The target is a bacterial acyltransferase.

Target sequence: MRQIGALMVHVAACVLPWGLRRRVLCWCFGYEIHPTARIGLALVYPQRLVMGPHSRIGHGTVCRGITLLELRERATIGTGNWIGGHPENGGGGYFEGETGRKSALIVEEHAAVTTRHIIDCTNCVRVGRFSTLAGFNSQLLTHSIDLLEGRQTSGPITIGAYCFVGTGVVILKGSELPDFCVLGARALLQSRLETTHTLYGGVPAKALKALPPDAAYFTRTTGVVK

Starting minibinder sequence: REVTEEELEQSEALHRILVEGFIEEYGLTEDDLEYIFVDGNMAHARLRNSEGVIYVLVLVFDPDTGSFELYFFIFDPNQ

Predicted structure:
Amino acid sequence: MRQIGALMVHVAACVLPWGLRRRVLCWCFGYEIHPTARIGLALVYPQRLVMGPHSRIGHGTVCRGITLLELRERATIGTGNWIGGHPENGGGGYFEGETGRKSALIVEEHAAVTTRHIIDCTNCVRVGRFSTLAGFNSQLLTHSIDLLEGRQTSGPITIGAYCFVGTGVVILKGSELPDFCVLGARALLQSRLETTHTLYGGVPAKALKALPPDAAYFTRTTGVVK
Amino acid sequence: REVTEEELEQSEALHRILVEGFIEEYGLTEDDLEYIFVDGNMAHARLRNSEGVIYVLVLVFDPDTGSFELYFFIFDPNQ
Repeated sequence: MRQIGALMVHVAACVLPWGLRRRVLCWCFGYEIHPTARIGLALVYPQRLVMGPHSRIGHGTVCRGITLLELRERATIGTGNWIGGHPENGGGGYFEGETGRKSALIVEEHAAVTTRHIIDCTNCVRVGRFSTLAGFNSQLLTHSIDLLEGRQTSGPITIGAYCFVGTGVVILKGSELPDFCVLGARALLQSRLETTHTLYGGVPAKALKALPPDAAYFTRTTGVVK
Repeated sequence: REVTEEELEQSEALHRILVEGFIEEYGLTEDDLEYIFVDGNMAHARLRNSEGVIYVLVLVFDPDTGSFELYFFIFDPNQ
């Protein structure tokens, strides 16, 4: 089958030096991987892969079963993340009424997804520029079953620019965290929040405190915080 | 609106039933359960079998509609 053959090529390529591995991936699958991008010992085989300059995917991350994985310039996905979903052409009749559904993870410029997160990209997950999905064990879930109606639906997740998302959060379909916000550890985000420069937290997440617009985190020009 | 104590108890009970059903269906054991808890309008369970397959169940109660939504994600890192 096509997917088994693709997996075998990805696994075999892992023994190659990165420069050759990158060329094999680009040639065999039509991936767009900038020469300065890097993929560690990771099994990353979406239908489309786009990696901008200086972007990185760390060891142990697995990505499969989605239409698009895109990392823009200096975006990073760290170690041991599990990224999956149901691509737009995945068949089986799933999500047929959702004509705008995009099965994608988009990590914007200088944004970071750190360690051991589970990301369901049945619908689009976007991490805005200079934002950090920090810590570990967060779960972003873009599809659900309505128990009364017995059917599946999906919705996107958007994390705005210059956000900090604490460890162990749960973010559900249709949610938005506005630009310049902090989502506190272990929070449940299940709605489209609108107020910027705010610490949100709790289950469900709600505004806890205003944040100063001139905080160094919000005004930095580099993605890495030392 | 706020979630009532009765609604929380109903959510927890349904979540336990769903987790038990998943354990039976997928040949899991209680030792595979990494955690389960209820916090506010969310019930959350995560399991990992001996082959490393992750099972995530999140049951969310929406107090505005009175409905429950099940977020269910299975990820096999070896597929």

All structures and effects on binding described here are predicted by computation, and none has been measured.

The first variant, Y71I, gives a predicted loss against the starting design, which serves as the reference until a variant improves on it. The binder's Tyr71, on strand 4, lies against target Leu141, His143, Ser144, Leu172 and Lys173. With isoleucine the binder cannot be placed reliably, perhaps because a short, branched side chain cannot span this partly greasy, partly polar patch.

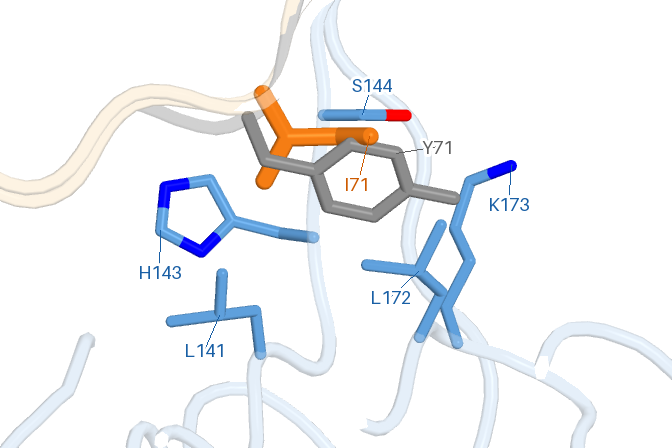
Y71I beside target Leu141, His143, Ser144, Leu172 and Lys173, with the old side chain gray, the new one orange and target residues blue. Here and below, any dashes link polar atoms that lie close in one sampled model; a bond that most other predictions lack is treated as absent in the text.

Y71M produces a large predicted loss. The model finds no dependable arrangement for the complex. Methionine is long and hydrophobic, but it is flexible and lacks tyrosine's flat ring and hydroxyl, so hydrophobicity alone seems insufficient here.

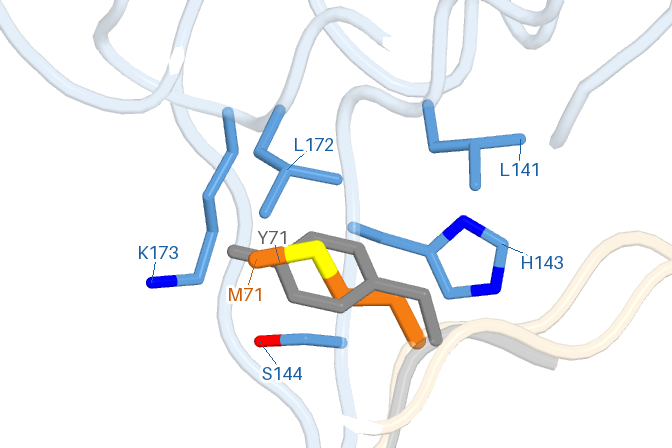
Y71M with target Leu141, His143, Leu172 and Lys173.

Combined, L14M/Y71T bring a predicted loss. The binder's Leu14, in helix 1, only grazes target Leu147 in the reference, and the variant's own contacts are uncertain. Shrinking the well-packed Tyr71 to threonine is the likelier cause, though the two substitutions are not separated.

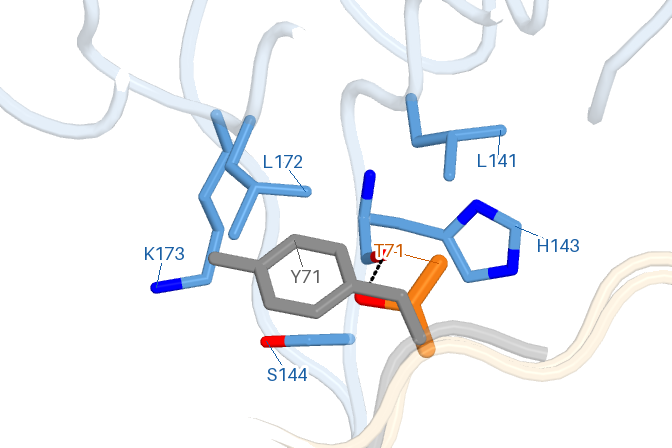
Y71T near target Leu141, His143, Leu172 and Lys173.

With L70F/F75Y, predicted binding is essentially unchanged. The binder's Phe70 keeps leucine's backbone hydrogen bond with target Ile145 and its packing against Ile145 and Leu147. Tyr75 rests on target Val62 and Trp82, just as phenylalanine does. The larger side chains appear to fit without adding anything, and neither is kept.

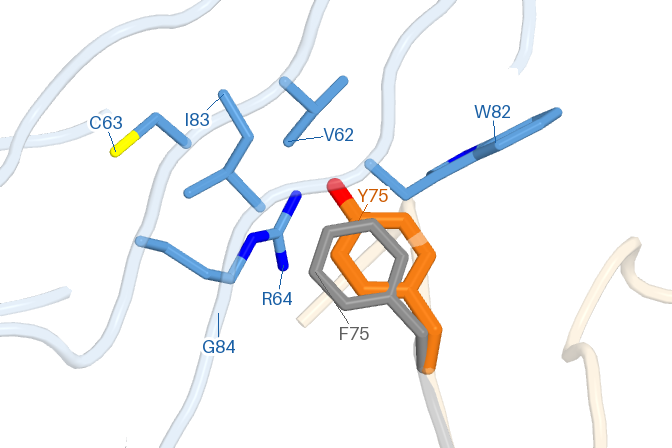
F75Y among target Val62, Arg64 and Trp82.

Y71E suffers a large predicted loss. Glutamate might have paired with target Lys173, but the binder no longer settles into a credible position. The substitution removes the ring that covers target Leu141, His143 and Leu172, and a negative charge is probably costly to bury beside the two leucines.

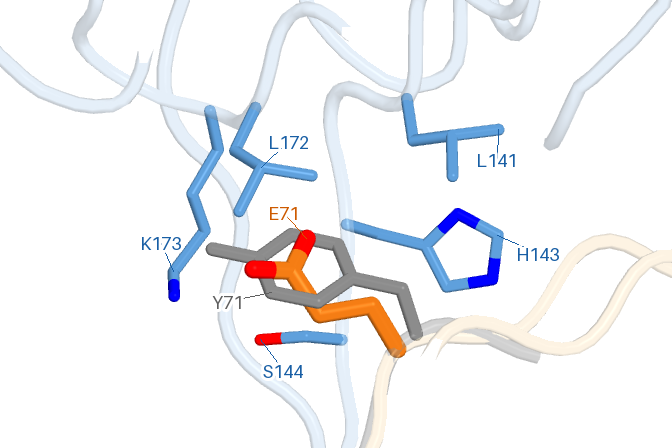
Y71E alongside target Leu141, His143, Leu172 and Lys173.

A predicted loss follows from F75Y/Q79M. In the reference, the binder's terminal Gln79 makes a backbone hydrogen bond to target Tyr45, while the variant has no trustworthy placement. Since Tyr75 is tolerated alongside Phe70, suspicion falls on Met79, although a backbone bond does not readily explain why the side chain should matter.

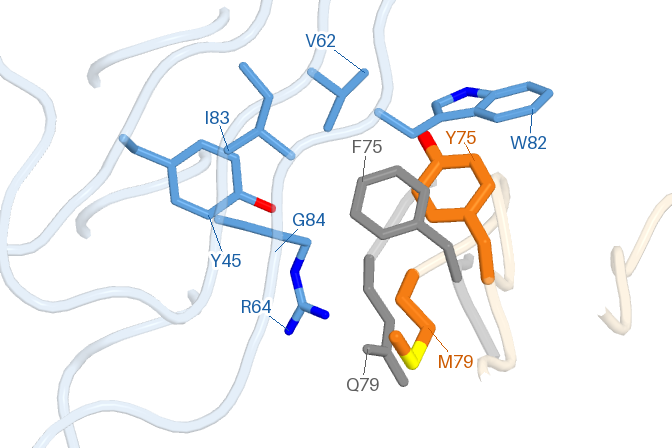
F75Y/Q79M with target Tyr45, Val62, Arg64 and Trp82.

F73K leads to a large predicted loss. The binder's Phe73, on strand 4, covers target Gly84, Ile118 and Asp120. Lysine could in principle pair with that aspartate, but no convincing complex emerges. A glycine leaves room on the face of a strand, and a broad ring probably fills it far better than a slender, charged chain.

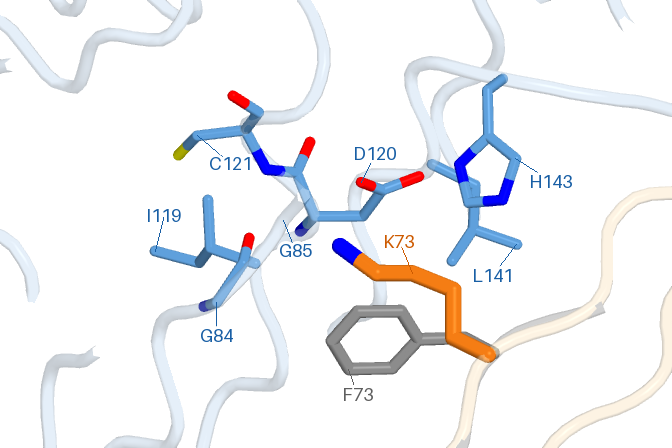
F73K laid onto the reference pose, near target Gly84, Ile119 and Asp120.

For R46A/V60D the result is a predicted loss. Alanine removes the strand 2 side chain that hydrogen bonds to target Asn137, and aspartate puts a charge where the binder's Val60 meets target Leu172. Either could be harmful, and the modelled complex is too uncertain to tell them apart.

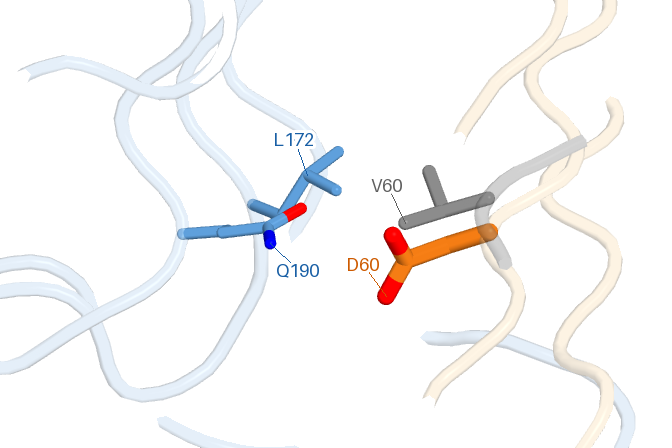
V60D beside target Leu172 and Gln190.

F75W leaves predicted binding about where it was. The larger ring retains target Val62 and Trp82 and also reaches Arg64 and Ile83. Elsewhere, the binder's Met42 comes away from target Val203, and its Val56 from target Gln139. These changes may offset one another, and the reference keeps Phe75.

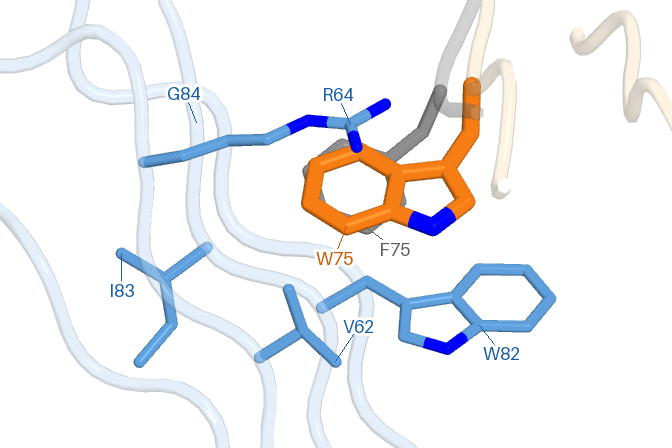
F75W with target Val62, Arg64, Trp82 and Ile83.

Y71V registers a predicted loss. No reliable contacts can be assigned to the valine, which is probably too small to stretch from target Leu141 to Lys173. Isoleucine, methionine, glutamate and valine all fall short as single substitutions, which suggests a need for tyrosine's shape, though the roles of ring and hydroxyl remain unresolved.

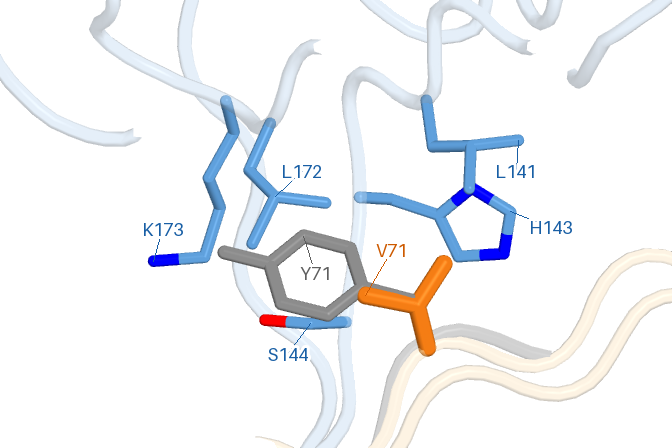
Y71V facing target Leu141, His143, Leu172 and Lys173.

V56N delivers a large predicted gain and becomes the reference. On strand 3 of the binder, Val56 leans on target Gln139, whereas Asn56 lies against target Ile118. The binder's Phe72 now packs against target His143, and its Phe73 extends to target Trp82 and Ile83, while Met42 and Val60 lose touch with target Val203 and Leu172, respectively. A small amide may suit the polar surroundings of Gln139 better than valine and let the strand 4 rings settle more closely.

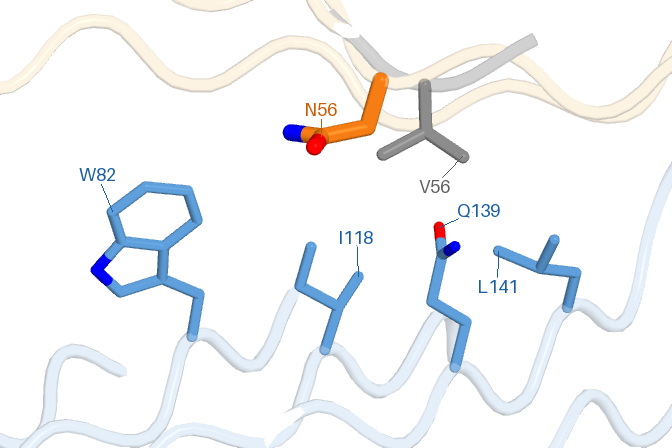
V56N among target Trp82, Ile118, Gln139 and Leu141.

On this new reference, R46S/V58M causes a large predicted loss. The binder's Arg46 only skims target Trp82 and Ile118 at this point, while its Val58 sits on target Leu141. The variant cannot be positioned with confidence. A longer methionine might crowd the middle of the interface, but removal of the arginine could also contribute.

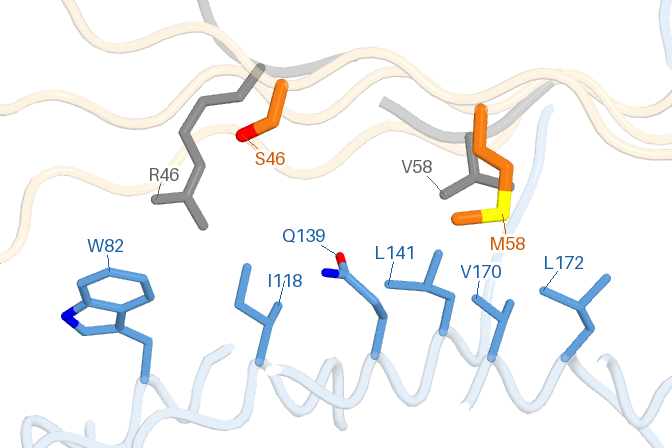
R46S/V58M with target Trp82, Ile118, Leu141 and Val170.

D39R/F68Y yields a predicted gain, and both substitutions are carried forward. On strand 1, Arg39 keeps the aspartate's contact with target Val203, and also lies along target Arg186 and hydrogen bonds to its backbone. Tyr68 preserves phenylalanine's backbone bond and packing with target Leu147. That leucine gains the binder's Phe22 as a partner and loses Leu70, and the binder's Val60 returns to target Leu172. Arginine's reach is a plausible source of the gain, but neither substitution is tested alone.

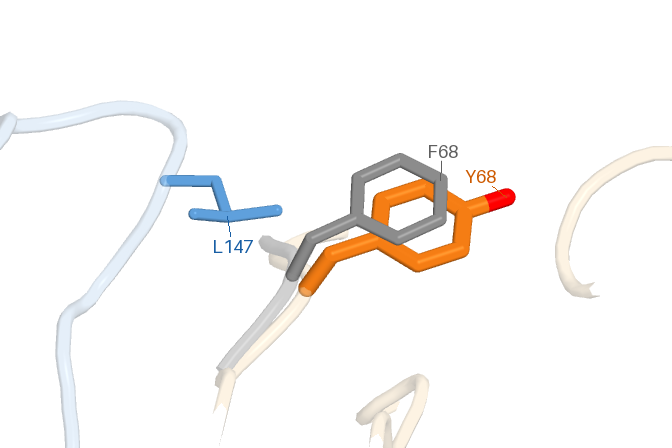
F68Y next to target Leu147.

F22V comes out as a predicted loss. Phe22 reaches from the binder's helix 1 to target Leu147, whereas valine makes no lasting contact with the target. The binder's Leu70 regains Leu147, but Asn56, Ser67 and Phe72 lose their packing on target Ile118, Leu148 and His143, respectively. The ring may therefore help to seat the binder's sheet as well as cover the leucine.

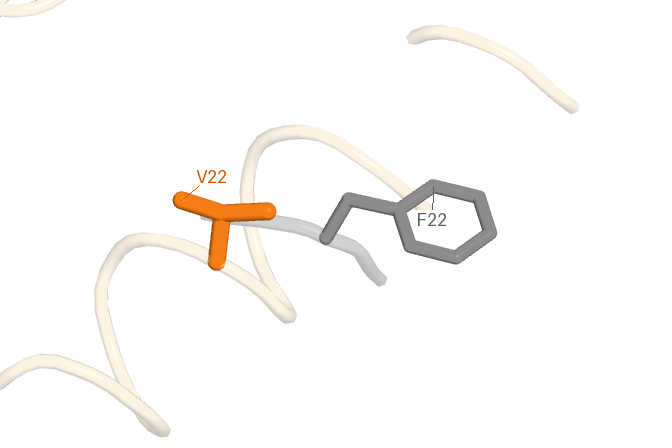
F22V, with the earlier binder laid onto the new pose and no target residue near enough to draw.

F73G incurs a large predicted loss. In the reference, Phe73 spans two target strands, from Trp82 to Gly84 and from Ile118 to Asp120, and glycine holds on to neither. The binder's Phe75 picks up target Ile118, but its Phe22, Ile54 and Asn56 all lose packing. As with lysine, the missing ring is the likely cause, and glycine may also loosen the strand.

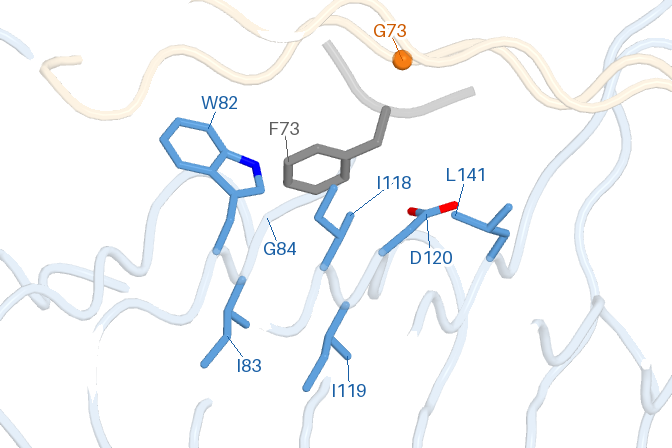
F73G over target Trp82, Gly84, Ile118 and Asp120.

F37E/H44Q earns a predicted gain and becomes the reference. The binder's Phe37, on strand 1, has no stable partner on the target, while Glu37 forms a salt bridge with target Arg186. On strand 2, His44 lies against target Gln139, and Gln44 meets target Val170 instead. The binder's Met42 recovers target Val203, although Asn56 gives up a hydrogen bond to target Gln139. The new charge pair is an attractive explanation, but its share cannot be separated from that of Gln44.

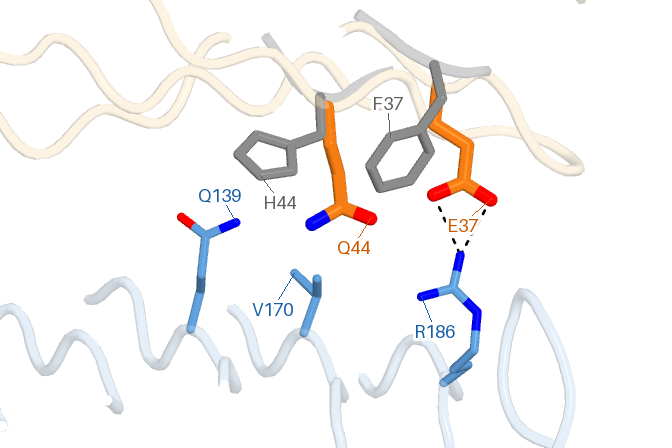
F37E/H44Q with target Gln139, Val170 and Arg186.

Restoring the starting residue through N56V results in a predicted loss. Valine trades target Ile118 for Gln139, to which the binder's Gln44 and Arg46 now hydrogen bond. Leu70 replaces Phe22 against target Leu147, Arg46 leaves target Trp82, and the binder's Ser67 loses its hydrogen bond to target Asp146. Asparagine is thus preferred in both backgrounds, possibly because of how it seats the whole interface.

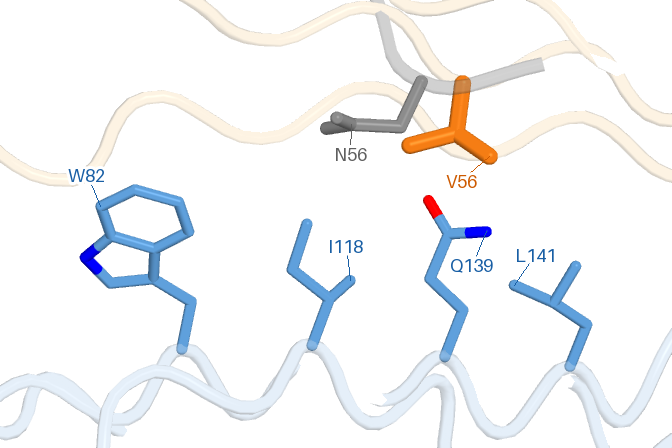
N56V beside target Trp82, Ile118, Gln139 and Leu141.

Repeated on the current reference, F73G again shows a large predicted loss. The ring's contacts with both target strands disappear, and target Trp82 also loses the binder's Arg46 and Ile54. Hydrogen bonds form from the binder's Gln44 and Asn56 to target Gln139, but they apparently cannot make up for the aromatic packing.

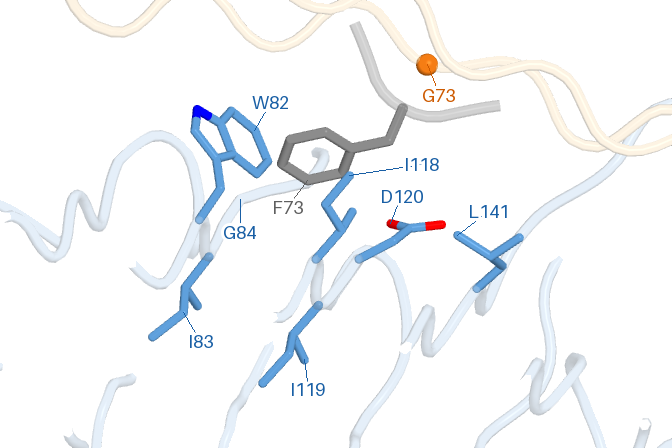
F73G near target Trp82, Ile83, Gly84 and Ile118.

The best design overall carries F37E/D39R/H44Q/V56N/F68Y. It shows a large predicted gain over the start, and its interface is modelled with confidence.

Final sequence: REVTEEELEQSEALHRILVEGFIEEYGLTEDDLEYIEVRGNMAQARLRNSEGVIYNLVLVFDPDTGSYELYFFIFDPNQ

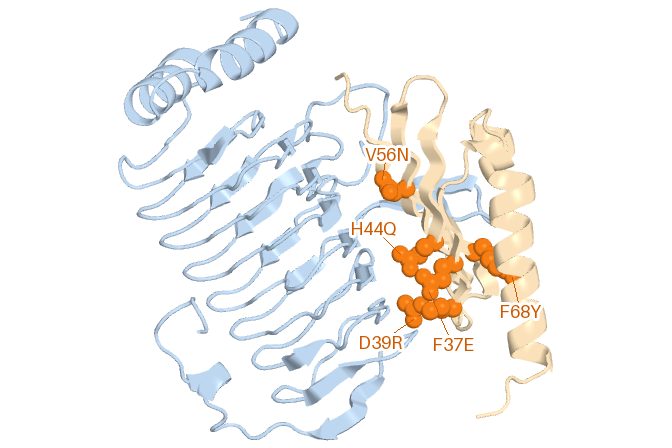
The final complex, with the target pale blue, the binder pale orange and side chains that differ from the start as orange spheres.

Against this target, the predictions favor a binder whose strand 4 pairs with target Leu147 and Ile145 through the backbone at positions 68 and 70, and presents aromatic side chains further along. Tyr71 belongs on the patch around target His143 and Leu172, and Phe73 over target Gly84 and Ile118. Binder position 75 is more permissive: tryptophan is about as good as phenylalanine, as is tyrosine when accompanied by Phe70.

Around that core, the predictions favor asparagine at binder position 56 and a large ring at position 22 to reach target Leu147. They also favor Glu37 and Arg39 near target Arg186, with the caveat that these are tested only together with Gln44 and Tyr68, respectively. Compact valines remain the safer choice at binder positions 58 and 60, as do Arg46 and Gln79, though that evidence also comes from paired substitutions. The changes most clearly to avoid are nonaromatic residues at 71 or 73 and valine at 22 or 56.